The surface this binder covers on NADP oxidoreductase runs across several helices, a short strand and the loops beside them, mixing hydrophobic side chains with scattered acidic ones. The binder is a 71-residue minibinder that meets it with two helices and a long C-terminal loop.

Target sequence: MNTLVMVDPRQVADGDHHVFVCGNDTQAKAQVNELLTSFGWKNILDMGDITAARGTEMLLPVWLRLWGTLQTPMFNFKIVQ

Starting binder: NQEYYSKRASRRFRLFLLRLKSLLRKLIKKYKKKDKKKYKKYKKRLKKLKKVVNNGPGSDIVVQGDAQVNV

Co-folded model of the target and the binder:
Amino acid sequence: MNTLVMVDPRQVADGDHHVFVCGNDTQAKAQVNELLTSFGWKNILDMGDITAARGTEMLLPVWLRLWGTLQTPMFNFKIVQ
Amino acid sequence: NQEYYSKRASRRFRLFLLRLKSLLRKLIKKYKKKDKKKYKKYKKRLKKLKKVVNNGPGSDIVVQGDAQVNV
Repeated sequence: MNTLVMVDPRQVADGDHHVFVCGNDTQAKAQVNELLTSFGWKNILDMGDITAARGTEMLLPVWLRLWGTLQTPMFNFKIVQ
Repeated sequence: NQEYYSKRASRRFRLFLLRLKSLLRKLIKKYKKKDKKKYKKYKKRLKKLKKVVNNGPGSDIVVQGDAQVNV
């Protein structure tokens, strides 16, 4: 994810996209959730314990490829159901 | 091996927080005399980020994707 989108997510689709969080420390996850909410994140998905981490990291190679295709780093993923 | 994943995640979480801090400092400098709303917004966000850094930069948390600094 572009760091600029991370600290100011409303620049892309008014924040209608997702960020994923995982880890074993529930207090730290709550603090991170509060921090990201304060940055304007609308959709923070808790994916469970730290074993989910590799899954979330696998978004990076696709993101880099998309940057080259779209010719801009100002985008993010949205889960559509 | 949970201990291995926890140690790796803790290091990456610290790097994640430091990257955000560095970017927010740059944004604050960029907008200080150019856009008062953005200056105040990013200054508030940096203040909140510093509280998280002080509370436990070694926590085993992963936030989606290693953030990249935009050009």

All structures and binding effects described here are computed predictions, not measurements. Each variant introduces mutations into the template, meaning the best binder so far, and is compared with it.

Does Arg8→Asp/Arg45→Lys impair binding to the target?

Prediction: No, binding is expected to stay intact, and the starting design remains the template. In the binder's second helix, Arg45 forms a salt bridge with target Asp8, hydrogen-bonds to the backbone of target Val7 and Phe39, and rests against Phe39. Lysine, also long and positive, does all of this too. Binder Arg8 only grazes target Glu57, so little seems lost when aspartate makes no lasting contact.

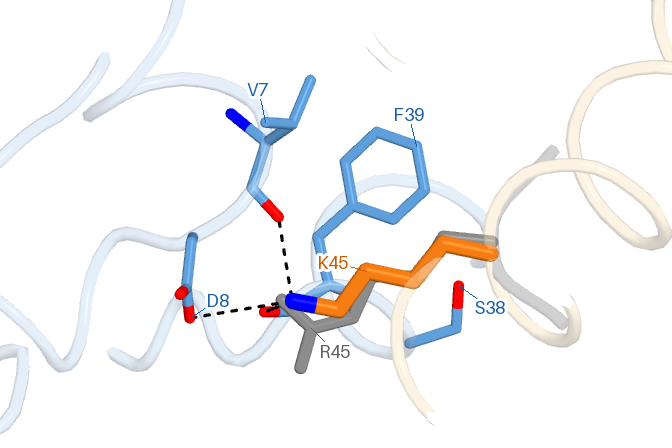
Arg45→Lys, with the old side chain in gray, the new one in orange, and target Val7, Asp8, Ser38 and Phe39 in blue. Dashes in these pictures mark polar contacts in a single prediction; the text counts only contacts that most of the models share.

What does Gln68→Asn/Val69→Ile do to binding?

Prediction: It leaves modelled binding about the same, and the template stays. Binder Val69 hardly reaches target Thr3, whereas isoleucine makes backbone hydrogen bonds with target Met1 and Thr3 and lies against Leu60 and Trp63. Binder position 68 remains peripheral. The contacts do not explain why this fuller fit earns nothing.

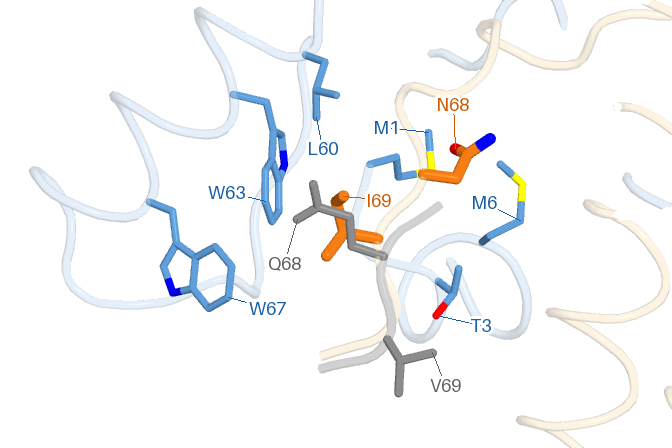
Val69→Ile and Gln68→Asn near target Met1, Thr3, Leu60 and Trp63, with the old binder overlaid on the new pose.

Is the Ala9→Ser/Leu23→Ala/Val52→Glu variant a stronger binder?

Prediction: No, it should bind about as well, and it is set aside. In the binder's first helix, Ser9 still touches target Ile50, while Ala23 keeps target Thr3 but loses Leu4. Binder Glu52 retains the valine's contact with target Leu35, though it brings a negative charge near target Glu34. These small sacrifices appear tolerable.

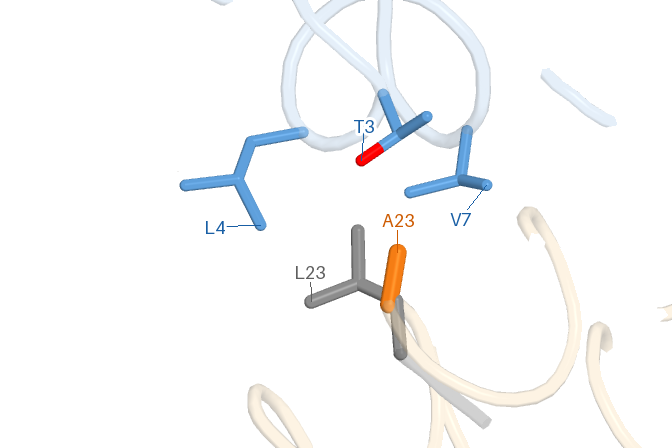
Leu23→Ala beside target Thr3, Leu4 and Val7.

Might Leu20→Phe/Lys48→Val/Asn55→Ser make this a weaker binder?

Prediction: Yes, it is computed to be weaker, so the template stands. Binder Phe20 meets target Thr3, Met6 and Val7 just as leucine does. Binder Val48 adds target Leu35 to the existing Ser38 contact, and Ser55, like asparagine, only brushes target Gln31. Elsewhere, binder Ala9 loses target Ile50. A rigid ring may fit position 20 less comfortably than leucine, but this variant cannot separate the mutations.

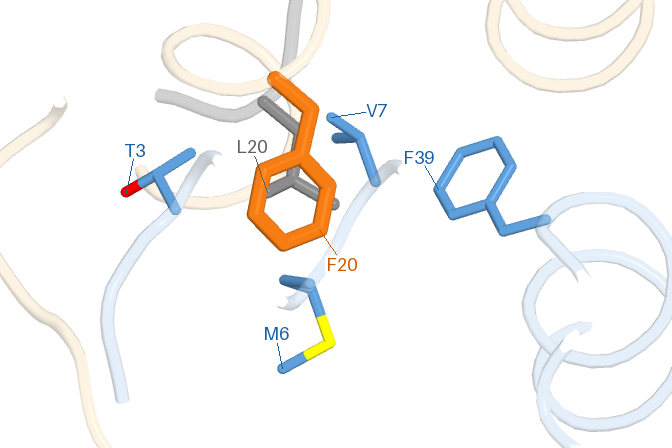
Leu20→Phe among target Thr3, Met6, Val7 and Phe39.

What is the binding consequence of Asp60→Leu/Gln68→Tyr?

Prediction: None. The template is kept. Binder Asp60 hydrogen-bonds to the target loop at Asn24 and Asp25, and leucine gives up that network, scarcely touching the loop. Binder Tyr68 stays as marginal as glutamine. Perhaps those polar bonds are worth little over bonds to water, or new packing between binder Ile61 and target Val32 compensates.

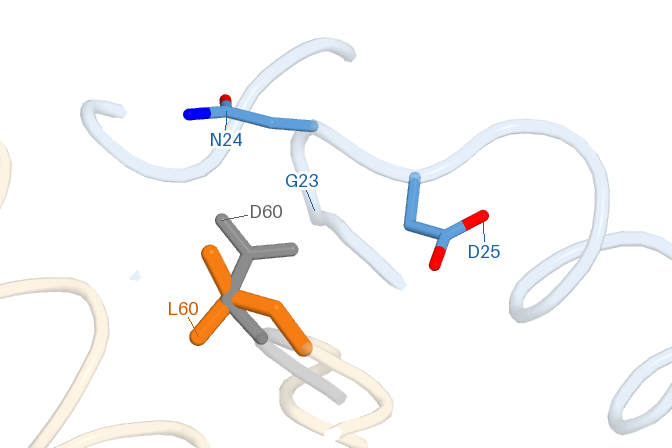
Asp60→Leu next to target Gly23, Asn24 and Asp25.

Should we prioritize Leu23→Trp/Val69→Leu when choosing binders to make?

Prediction: There is no particular reason to, as expected binding hardly moves and the template holds. Binder Trp23, for all its bulk, keeps target Thr3 and loses Leu4, just as alanine does. Binder Leu69 trades a faint touch on target Thr3 for packing against Trp63 and Trp67. Again, a larger hydrophobic residue at 69 comes with no clear net gain.

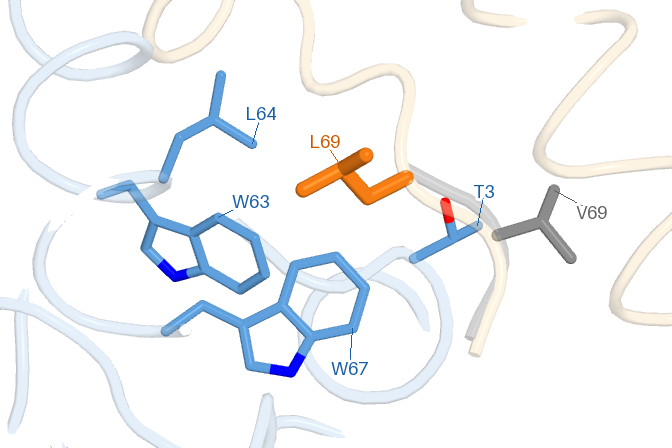
Val69→Leu with target Thr3, Trp63, Leu64 and Trp67.

Does Gln64→Asn/Gln68→Pro impair binding?

Prediction: No, it improves computed binding, and this variant becomes the template. Binder Gln64 pairs its backbone with Phe20 on the target strand and lies against target Val19, Phe20 and Leu59. Asparagine, one carbon shorter, keeps the pairing and the Val19 contact, and its side chain now hydrogen-bonds to the Phe20 backbone. Binder Pro68 settles onto target Thr3, and binder Tyr5 gains target Arg54. A better-placed amide and a stiffer loop could both contribute.

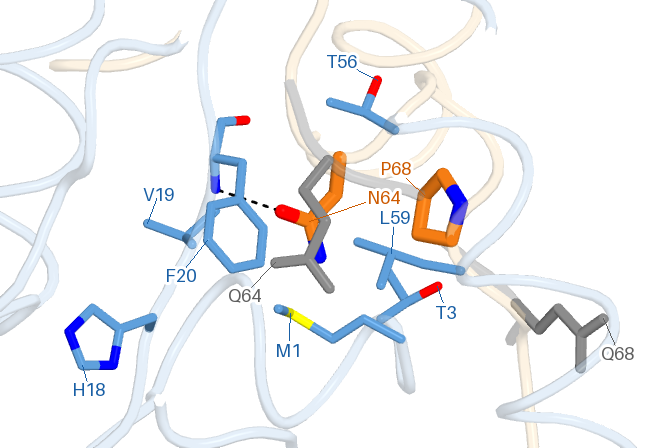
Gln64→Asn and Gln68→Pro with target Thr3, Val19, Phe20 and Leu59.

How does Gln2→Asp/Leu23→His/Arg45→Lys affect binding?

Prediction: Modelled binding is essentially unchanged, and so is the template. Binder Asp2 loses the glutamine's hydrogen bond to target Asn24, and binder His23 keeps target Thr3 without Leu4. Lys45 again reproduces the arginine's contacts. Even with some packing lost along the target strand, including binder Asn64 on target Val19, the interface appears to cope.

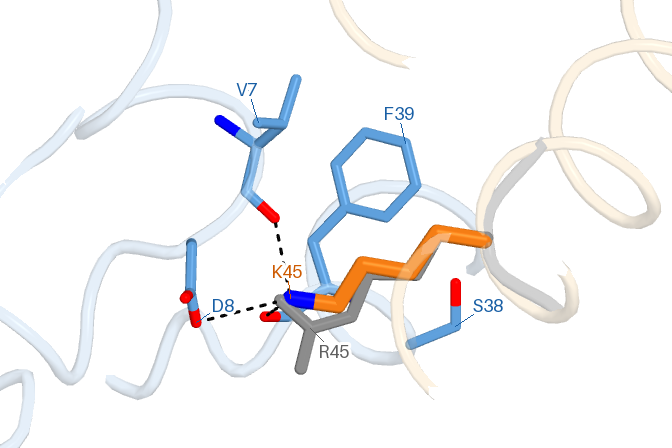
Arg45→Lys facing target Val7, Asp8, Ser38 and Phe39.

Is the Arg12→His/Ile61→Phe/Asn64→Tyr variant a stronger binder?

Prediction: No, it is predicted to be far weaker, and it is dropped. Binder Tyr64 keeps the backbone pairing and reaches target Met1, Leu59 and Phe77, but lacks the side-chain hydrogen bond to Phe20. Further along, binder Gly65 loses its bond to target Thr56, and binder Pro68 and Val69 release target Thr3. Binder Phe61 exchanges target Asp25 and Ala28 for Val21, while position 12 stays at the fringe. The new rings may crowd the loop out of place.

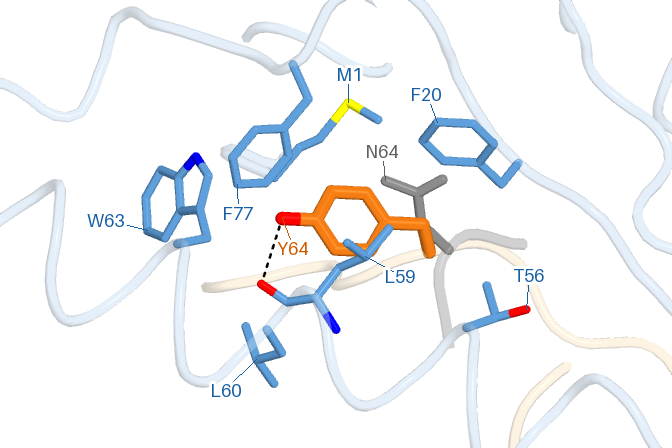
Asn64→Tyr among target Met1, Phe20, Leu59 and Phe77.

Could you tell me whether Tyr5→Leu/Ala67→Glu/Pro68→Leu weakens the binder?

Prediction: Not weaker; it is modelled as stronger, in fact, and becomes the template. Binder Leu5 keeps the tyrosine's hydrophobic contact with target Ile50, though not Arg54. Where alanine hardly engages, binder Glu67 pairs its backbone with target Met1 and leans on Leu60, despite the like charge of target Glu57 nearby. Binder Leu68 adds target Met6 to Thr3, and binder Asp60 gains backbone bonds to target Asn24 and Asp25. A better-seated loop is a plausible cause, with the credit unassigned.

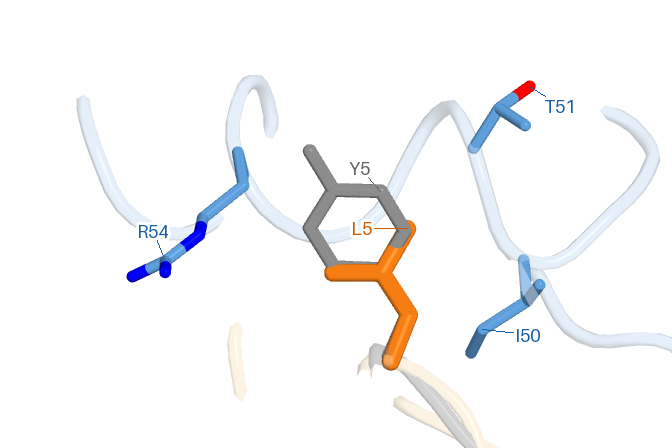
Tyr5→Leu beside target Ile50, Thr51 and Arg54.

Which verdict describes the effect of Asn64→Ile/Glu67→His on binding?

Prediction: Decline. Neither mutation is kept. Binder His67 preserves the contacts with target Met1 and Leu60 and removes the like-charge pairing. Binder Ile64, however, loses both backbone and side-chain bonding to target Phe20 and only skims the strand, while binder Asp60 loses bonds to target Asn24 and Asp25. Suspicion falls on isoleucine, whose branched, nonpolar side chain cannot stand in for an amide.

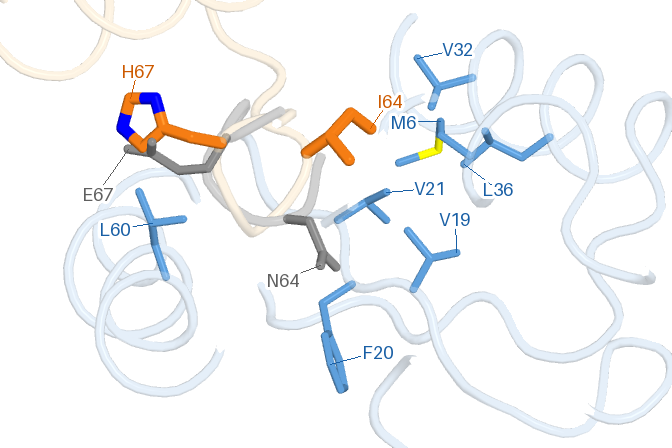
Asn64→Ile and Glu67→His with target Val19, Phe20, Val21 and Leu60.

Does Leu23→Met/Asn55→Leu deserve priority among binders to make?

Prediction: Not particularly; computed binding is about the same, and the template remains. Binder Met23 keeps target Thr3 and loses Leu4, like the earlier replacements there. Binder Leu55 turns a glancing contact with target Gln31 into packing, with no evident net benefit.

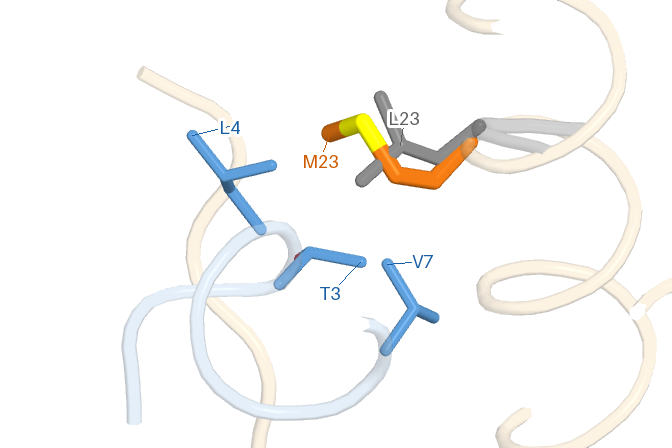
Leu23→Met beside target Thr3, Leu4 and Val7.

Does Arg45→Lys/Asn55→Asp/Asn70→Asp impair binding?

Prediction: No, binding should be left intact, and the template carries on. Binder Lys45 maintains the salt bridge to target Asp8, and binder Asp70 hydrogen-bonds to target Thr3 as asparagine does. Binder Asp55 gives up only a faint touch on target Gln31, so the main interactions survive.

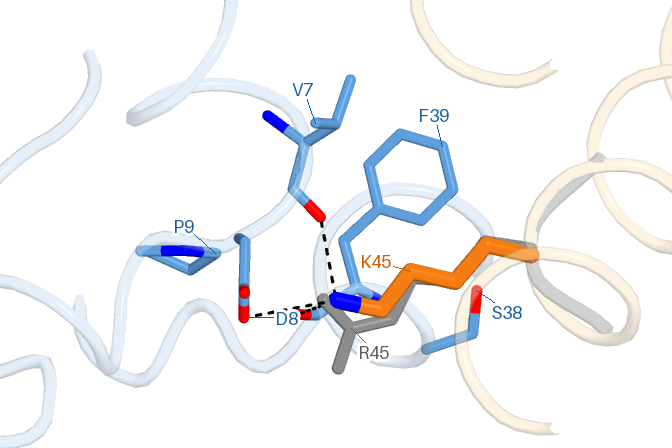
Arg45→Lys near target Val7, Asp8, Pro9 and Phe39.

What happens to binding with Arg19→Ser/Arg45→Lys/Asn64→Ser?

Prediction: Modelled binding is impaired, and the variant is discarded. Binder Lys45 keeps its contacts and is tolerated in other variants, which points toward the serines. Binder Ser19 loses a slight touch on target Thr3. Binder Ser64 preserves the hydrogen bonding to target Phe20 but rests on that residue instead of Val19. Elsewhere, binder Leu20 slips off target Val7, and binder Tyr42 stops packing against target Asp8. Hydrogen bonding alone may not suffice at 64, although position 19 could share the blame.

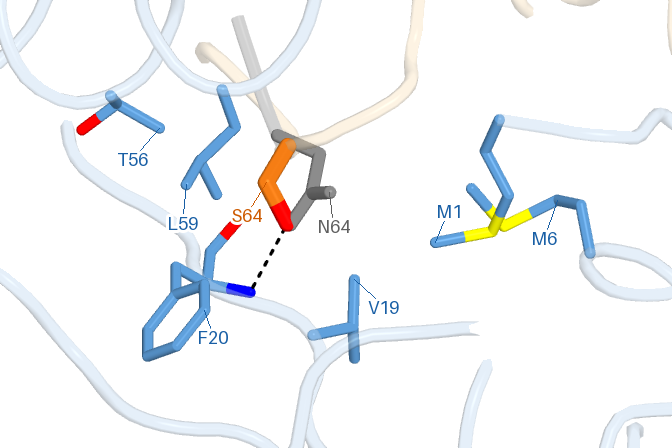
Asn64→Ser with target Val19, Phe20, Thr56 and Leu59.

Is the Leu20→Phe/Ser59→Trp variant a stronger binder?

Prediction: No, it is expected to be weaker, and the template is retained. Binder Phe20 keeps target Met6 and Val7 and adds Phe39. Binder Trp59 spreads over target Ala28, Gln31 and Val32, where serine makes little contact. Yet the salt bridge from binder Arg12 to target Glu57 disappears, so the added bulk may shift the binder. Both variants carrying Phe20 fare worse, which implicates it without isolating it.

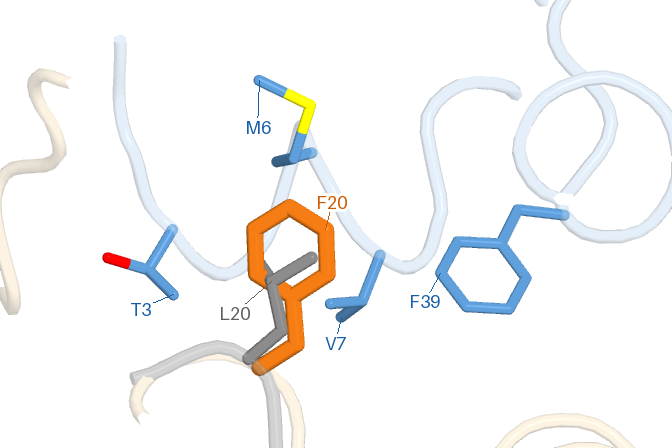
Leu20→Phe with target Thr3, Met6, Val7 and Phe39.

Might Lys48→Ala/Gly56→Val/Asn70→Asp make the binder weaker?

Prediction: Not weaker but stronger by computation, and it becomes the template. Binder Gly56 barely reaches target Gln31, whereas valine supplies a compact hydrophobic side chain against target Ala28 and Gln31, and may also steady the loop. Neighboring binder Asn55 gains a hydrogen bond to target Gln31. Binder Ala48 largely withdraws from target Ser38, and binder Asp70 keeps the bond to target Thr3. Val56 is the likeliest contributor, though it is never tested alone.

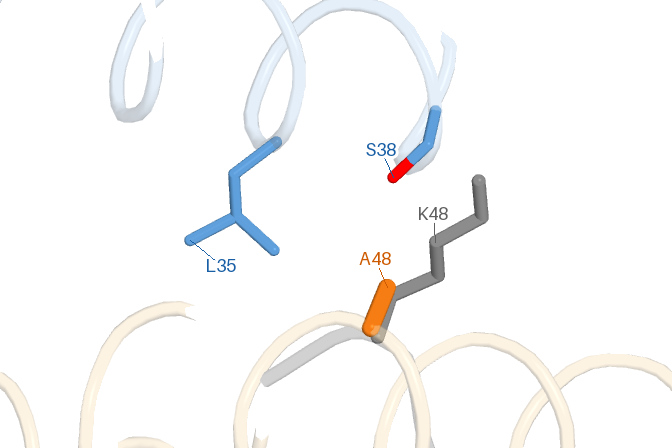
Lys48→Ala beside target Leu35 and Ser38.

This last template is the best design overall, predicted to bind far better than the start. It carries Tyr5→Leu/Lys48→Ala/Gly56→Val/Gln64→Asn/Ala67→Glu/Gln68→Leu/Asn70→Asp.

Final binder: NQEYLSKRASRRFRLFLLRLKSLLRKLIKKYKKKDKKKYKKYKKRLKALKKVVNNVPGSDIVVNGDELVDV

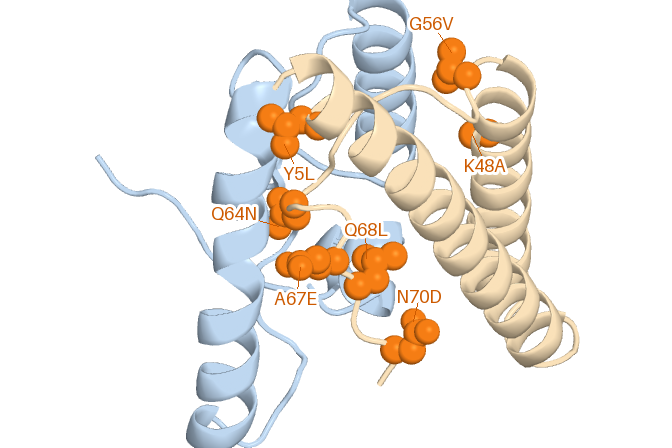
The whole final complex, with the target in pale blue, the binder in pale orange, and side chains that differ from the start as orange spheres.

So what does this target want from a binder? On the helices, the predictions favor hydrophobic side chains: binder Phe16, Leu20, Leu24 and Leu27 over target Leu4, Met6 and Val7, binder Leu5 on target Ile50, and binder Phe13 and Leu49 on target Val32 and Leu35. Several of these are never varied, so their value is inferred from contacts. A long positive residue at binder position 45, arginine or lysine, suits target Asp8, while binder position 23 accepts small and large replacements.

Every predicted gain includes a mutation in the binder's loop. The favored loop lays Ile61, Val62 and Val63 along the target strand and its surroundings, with the short amide of Asn64 bonded to the backbone of target Phe20. It also carries moderate hydrophobic side chains at 56 and 68, and pairs its backbone with the target's N-terminus at 67 and 69. The predictions argue against replacing binder Asn64 with tyrosine, isoleucine or serine, and against phenylalanine at 20, with more tentative warnings about large rings at 59 and 61. Since these mutations all arrive in company, the safest reading is to favor side chains that add packing while leaving the loop seated on the strand.